# Designing a nanobody against a molybdopterin synthase subunit

The target is the sulfur carrier subunit of molybdopterin synthase from Gammaproteobacteria. The site spans a strand surface, neighboring loops, a short helical stretch and the C-terminal tail.

Target sequence: MVQLQFFASIREALGVGDEQLELPEDVRTVMELRYWLQQRSANWDQALSGTNILTAINHELVQGDANITDGDEIAWFPPVTGG

Starting nanobody: QVQLVESGGGLVQAGGSLRLSCAVSGRTDSINGVGWFRQAPGKEREFVATILYSNDFTLYADSVKGRFTISRDTAKNMVFLQMNSLKIEDTALYYCAVDEGDDGGPAIEAEAYNYWGQGTQVTVSS

Computed backbone of the complex, before any changes:
Amino acid sequence: MVQLQFFASIREALGVGDEQLELPEDVRTVMELRYWLQQRSANWDQALSGTNILTAINHELVQGDANITDGDEIAWFPPVTGG
Amino acid sequence: QVQLVESGGGLVQAGGSLRLSCAVSGRTDSINGVGWFRQAPGKEREFVATILYSNDFTLYADSVKGRFTISRDTAKNMVFLQMNSLKIEDTALYYCAVDEGDDGGPAIEAEAYNYWGQGTQVTVSS
């Protein structure tokens, strides 16, 4: 089981801020998980398609791809522009 | 207006610890989060950590992972940065800053922060 979190415009587009998920059998990395989530619907695909989306694993920013395992907390959020 | 005052900086030996404090005052009802940034001489201001006010979500730069902890005391309007296992490269002027963005997400870019403190110097010696 992993804990997913979505913030800002991603949370608004999806209508959910968090989700607990049993990792699919063939998903081992955060980019594989993002792609798998994008296959749920056109809305999920669009919400997670941005090239500037930031990812955190267990409260730390991730650069590029990273391995994930049970018990991980994974967050996606857009870059914040000045308000 | 929001006003920020940092304290707790100083000189510390490598491997030591310091706790920085950020006193937040003024109109605090619109705050999305508080972040810590640092700037070493000749370098750009660097993101260190942030905490969201809505749910206390925390986020850390990779360079400080496992060594620094951001927290807050809601009753005193204080945000803290506990710095452990300090290294010479942690030497910098440390700023706290307020993000008043209304999107509810963490902010890692200095340009997203609306109000800044004066900074407190941290110097790590060998």

Numbering is sequential along each chain, without an antibody scheme. All structures and binding changes here are computational predictions, not observations. Each mutant is made from, and compared with, the best design so far, called the reference.

## CDR3 and CDR2 around target F7

Q: In CDR3, G104 grazes target F7 and E111 has no steady partner. What does G104->F + E111->Y do?

A: The pair is predicted to be neutral, so the reference stays. F104 packs on target R11 and forms a backbone hydrogen bond with A8. Y111 meets target V80, but binder A112 loses that contact, perhaps offsetting the gains.

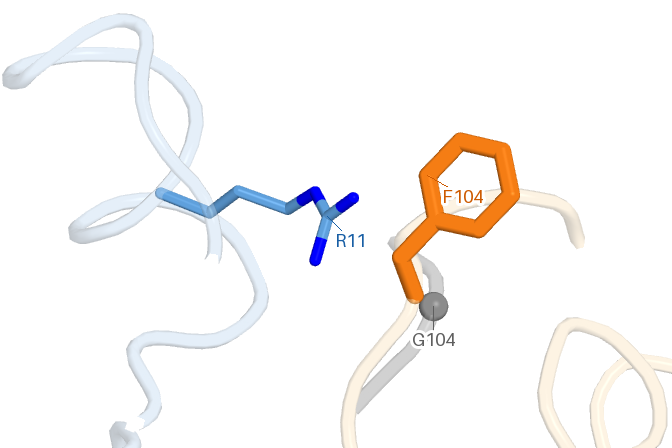
G104->F near target R11, with the old side chain gray, the new one orange and target residues blue. Throughout, dashed lines are the polar contacts of just the one model drawn; the discussion ignores those that don't recur across predictions.

Q: CDR3's P106 rests on target F7 and F77. How does P106->R fare?

A: It underperforms in silico and is dropped. No reliable binding pose emerges. A long, charged side chain is probably a poor substitute for a compact ring against two aromatics.

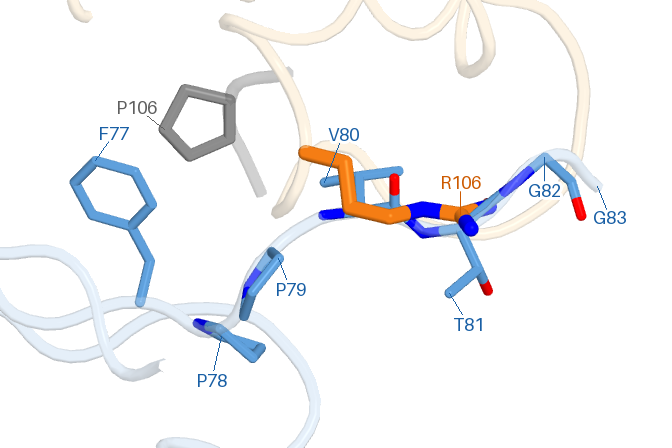
P106->R overlaid on the reference pose, beside target F77 through G83.

Q: The backbone of CDR2's T58 hydrogen-bonds to target H59, while P106 lies on F7 and F77. What about T58->H + P106->A?

A: Computed binding goes down, and the reference stands. The model cannot place this mutant with confidence. Alanine may give up proline's packing and rigidity, but either edit could be responsible.

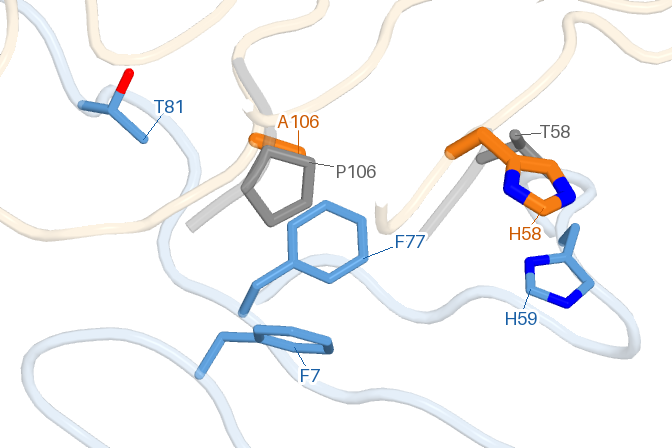
T58->H + P106->A with target F7, H59, F77 and T81.

Q: CDR2's F57 covers target Q5, F7, H59 and A75, and CDR3's G105 brushes F7 and A8. What follows from F57->N + G105->P?

A: The pair is expected to hurt and is discarded. Its pose is uncertain. Asparagine removes a broad nonpolar surface and proline restricts the backbone, so both are plausible causes.

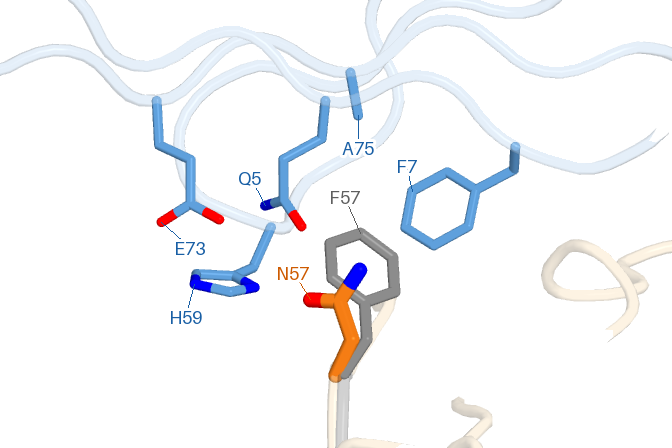
F57->N overlaid on the reference pose, near target Q5, F7, H59 and A75.

Q: In CDR3, D103 sits against target A8 and G104 skims F7. What does D103->L + G104->I change?

A: The modelled interaction gets stronger, making this the reference. L103 packs on target A8 and E12 and hydrogen-bonds backbone to backbone with T81. I104 contacts target F7 and R11 and bonds to A8's backbone. Binder D99 gains a hydrogen bond to target T81, while binder A112 leaves V80. Removing an acid near target E12 may contribute, though neither edit is tested alone.

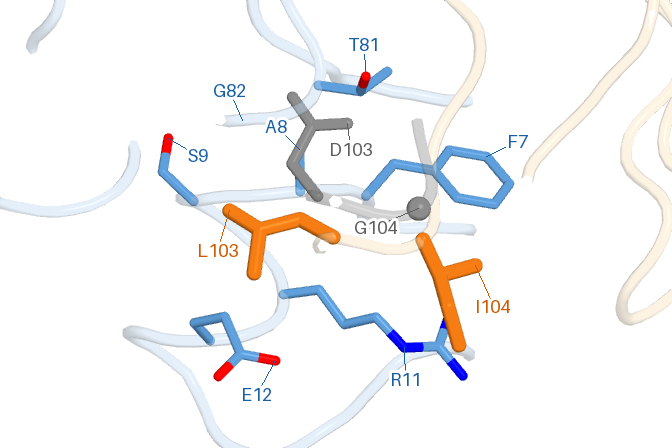
D103->L + G104->I among target F7, A8, R11, E12 and T81.

## The surface around target H59 and L61

Q: CDR2's L59 contacts target H59, E60, L61 and F77. What is the effect of L59->V?

A: It is predicted to be beneficial and is carried forward. V59 keeps only target L61 and F77, while binder L103 gains target S9 and binder I108 gains F77. The shorter side chain may let CDR3 settle more closely.

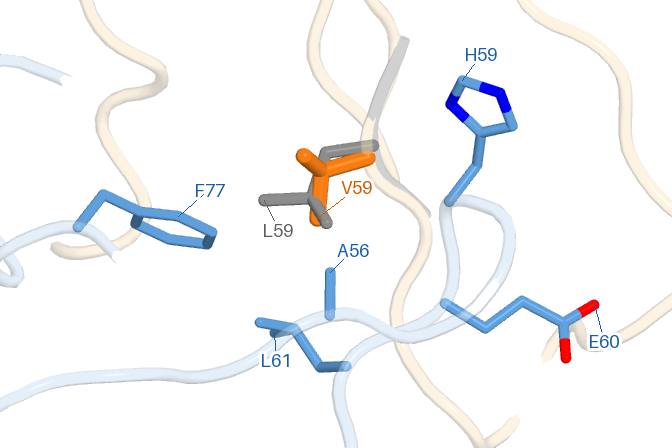
L59->V near target H59, E60, L61 and F77.

Q: CDR3's I108 packs on target L54, L61 and F77 and bonds to P79's backbone; E109 also touches P79. How does I108->V + E109->P compare?

A: It outperforms in silico and becomes the reference. V108 loses target F77 but keeps the rest, and P109 lies on both P79 and V80. Proline may stiffen the loop and suit this nonpolar stretch better than glutamate, although the credit cannot be divided.

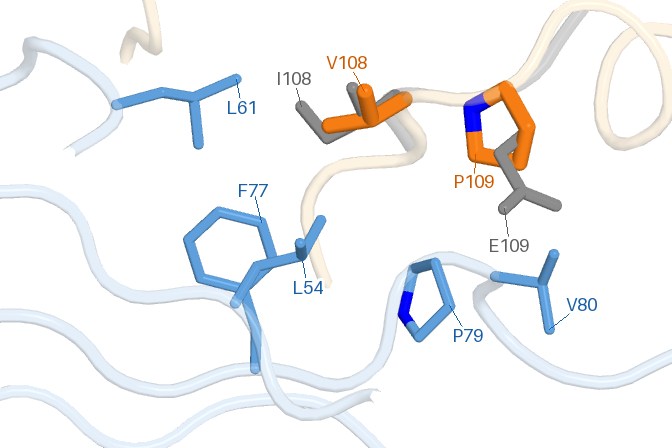
I108->V + E109->P with target L54, L61, F77, P79 and V80.

Q: Binder F57 now touches target F7, H59 and A75, and T58 hydrogen-bonds to H59 through backbone and side chain. What does F57->Y + T58->V do?

A: Computed binding holds about level, leaving the reference in place. Y57 retains target F7 and H59 but loses A75. V58 keeps the backbone bond and packs on H59. Similar shapes seem to be tolerated, at least together.

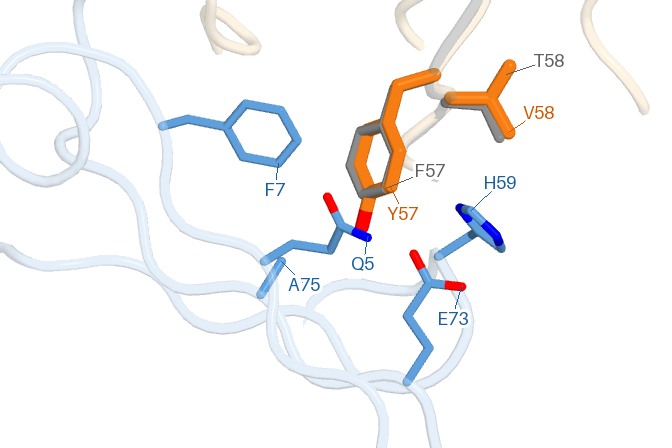
F57->Y + T58->V near target F7, H59 and A75.

## The loops along the target's tail

Q: Binder G105 lies lightly against target F7, A8 and T81, and P106 against F7 and F77. What happens with G105->D + P106->L?

A: The modelled interaction gets much weaker, and the mutant is set aside. No convincing pose is found. This turn may depend on glycine's small size, proline's fixed shape, or both.

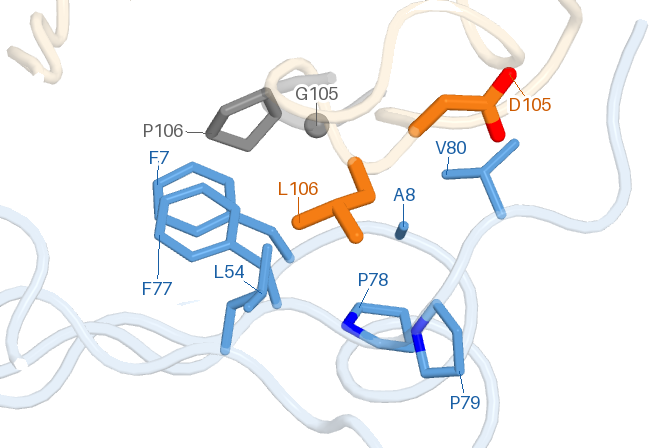
G105->D + P106->L with target F7, A8, F77 and P78 through V80.

Q: CDR1's N32 hydrogen-bonds to target T81. How does N32->V perform?

A: It is predicted to be deleterious and is not kept. Valine's side chain cannot hydrogen-bond and finds no lasting contact. Binder L103 also loses its packing on target S9 and its bond to T81, suggesting that N32 helps position the tail.

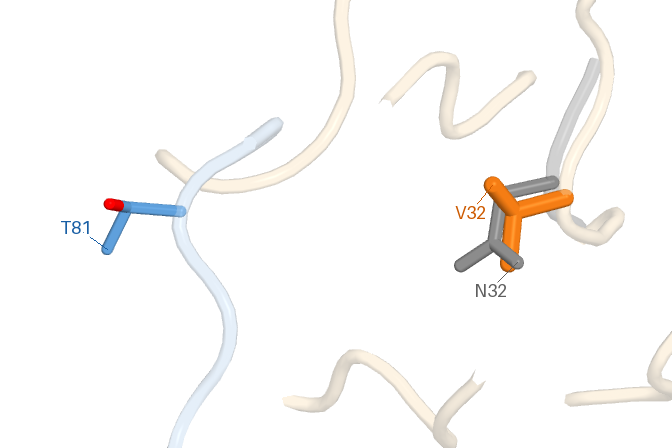
N32->V beside target T81.

Q: Binder T58 bonds to target H59, and CDR3's A107 just reaches P79 and T81. What comes of T58->H + A107->N?

A: Computed binding goes down sharply, so the reference stays. The placement is unreliable. Both side chains grow, and crowding at either position could be the cause.

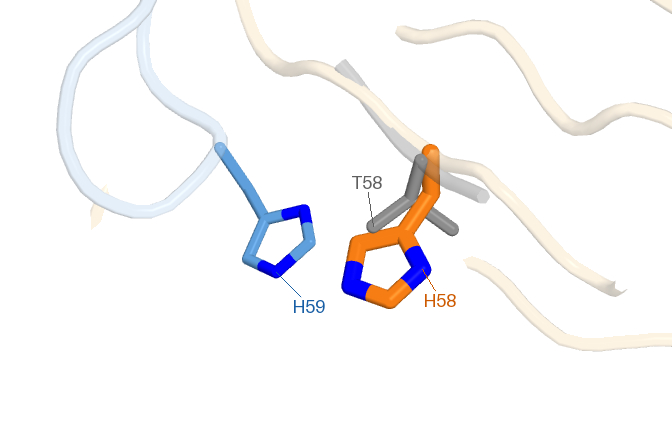
T58->H overlaid on the reference pose, beside target H59.

Q: With binder T58 again on target H59 and A107 near P79 and T81, what does T58->L + A107->M do?

A: It underperforms badly in silico and is dropped. L58 keeps the backbone bond and packs on target H59, while M107 meets V80. Binder N32, D99 and L103 all lose their hydrogen bonds to target T81. Methionine may displace the tail, though its effect is not isolated.

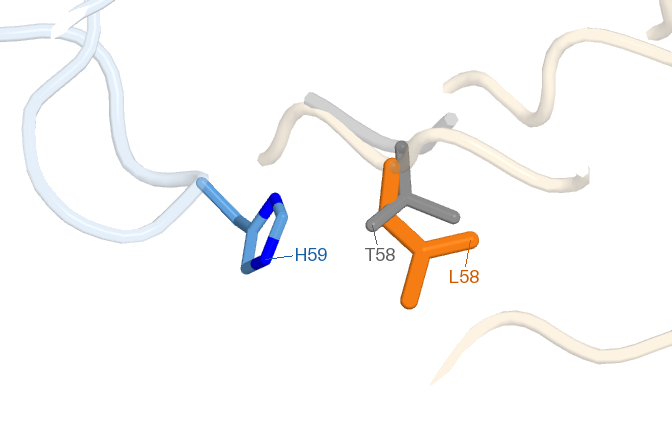
T58->L beside target H59.

Q: Binder L103 contacts target A8, S9, E12 and T81, and V108 contacts L54, L61 and P79. What about restoring the starting residues with L103->D + V108->I?

A: This is expected to hurt greatly, and the reference is retained. D103 packs only on target A8 and brings its negative charge close to E12. I108 regains target F77 but loses the P79 bond, and binder I104 picks up R11. Repulsion and lost backbone bonds probably outweigh the added packing.

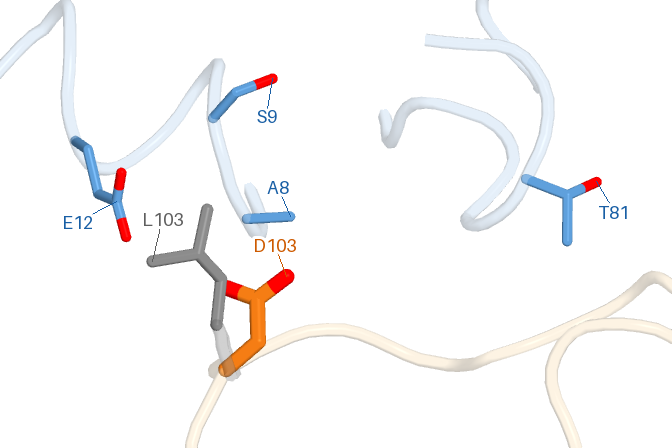
L103->D with target A8, S9, E12 and T81.

Q: CDR2's N55 grazes target F7, and CDR3's G101 grazes T81. What is the result of N55->A + G101->F?

A: The pair is predicted to be strongly deleterious and is discarded. The model settles on no dependable pose. Such light contacts do not explain the loss, though phenylalanine might crowd the tail.

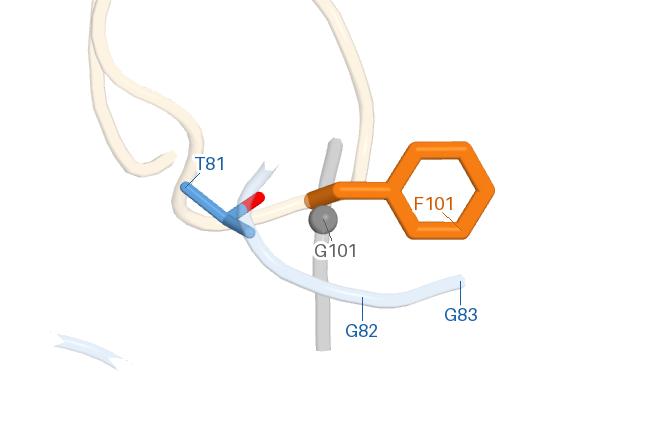
G101->F overlaid on the reference pose, near target T81, G82 and G83.

## Around target F7 and A8

Q: Binder F57 lies on target F7, H59 and A75, and P106 on F7 and F77. How does F57->R + P106->K fare?

A: Computed binding goes down steeply, and neither edit is kept. The binding arrangement is unresolved. Two flexible, charged side chains probably suit this largely nonpolar patch poorly.

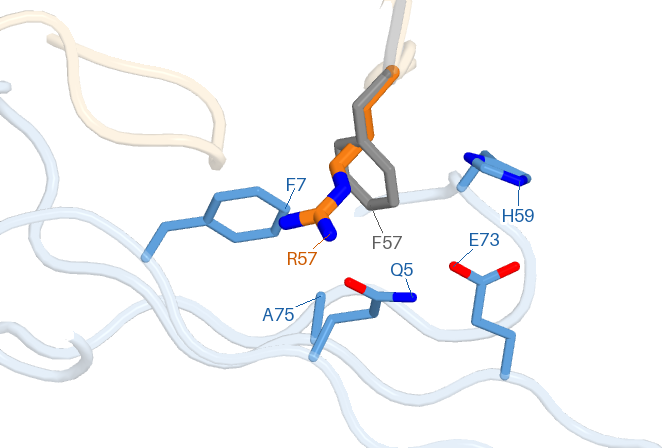
F57->R overlaid on the reference pose, near target Q5, F7, H59 and A75.

Q: Binder G105 makes only glancing contact with target F7, A8 and T81. What does G105->L do?

A: The modelled interaction gets far weaker, so the reference is unchanged. L105 packs on target A8 and V80, but binder N32 and D99 lose their bonds to T81, and binder L103 leaves A8. There appears to be little room for a side chain here, consistent with the mutants carrying proline or aspartate.

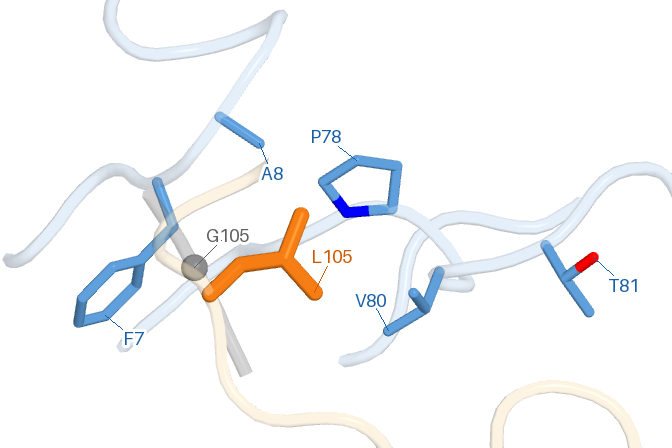
G105->L among target F7, A8, P78, V80 and T81.

## What the target wants

The best design carries L59->V + D103->L + G104->I + I108->V + E109->P. It far outperforms the start in silico, with moderate confidence in its predicted interface.

Final sequence: QVQLVESGGGLVQAGGSLRLSCAVSGRTDSINGVGWFRQAPGKEREFVATILYSNDFTVYADSVKGRFTISRDTAKNMVFLQMNSLKIEDTALYYCAVDEGDLIGPAVPAEAYNYWGQGTQVTVSS

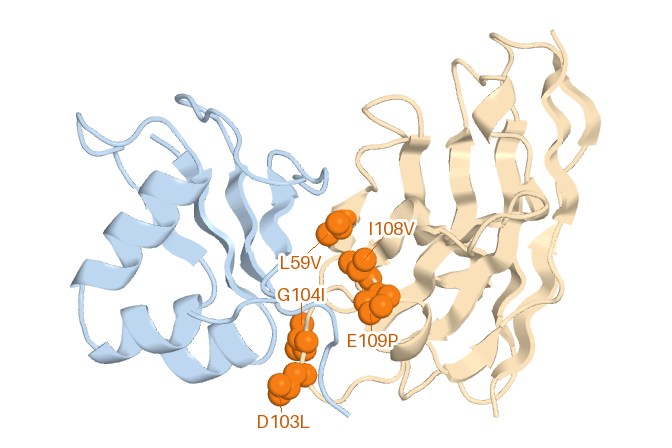
The whole final complex, with the target pale blue, the binder pale orange and side chains that differ from the start as orange spheres.

The predictions favor nonpolar cover for target F7 and F77, including an aromatic at binder position 57 and proline at 106. They favor compact binder V59 and V108 against target L61, with P109 on target P79 and V80. Near target A8 and E12, they favor uncharged, aliphatic residues at binder 103 and 104.

Hydrogen bonds complete the modelled interface. Binder N32, D99 and the L103 backbone hold target T81, while the backbones of binder T58, Y60, I104 and V108 bond to target H59, L61, A8 and P79.

The predictions argue against replacing binder G105, P106 or N32. Less directly, since these edits come in pairs, they disfavor an acid at 103, small polar or charged residues at 57, and extra bulk at 58, 101 or 107. New packing appears to be a poor trade when it costs the hydrogen bonds to target T81.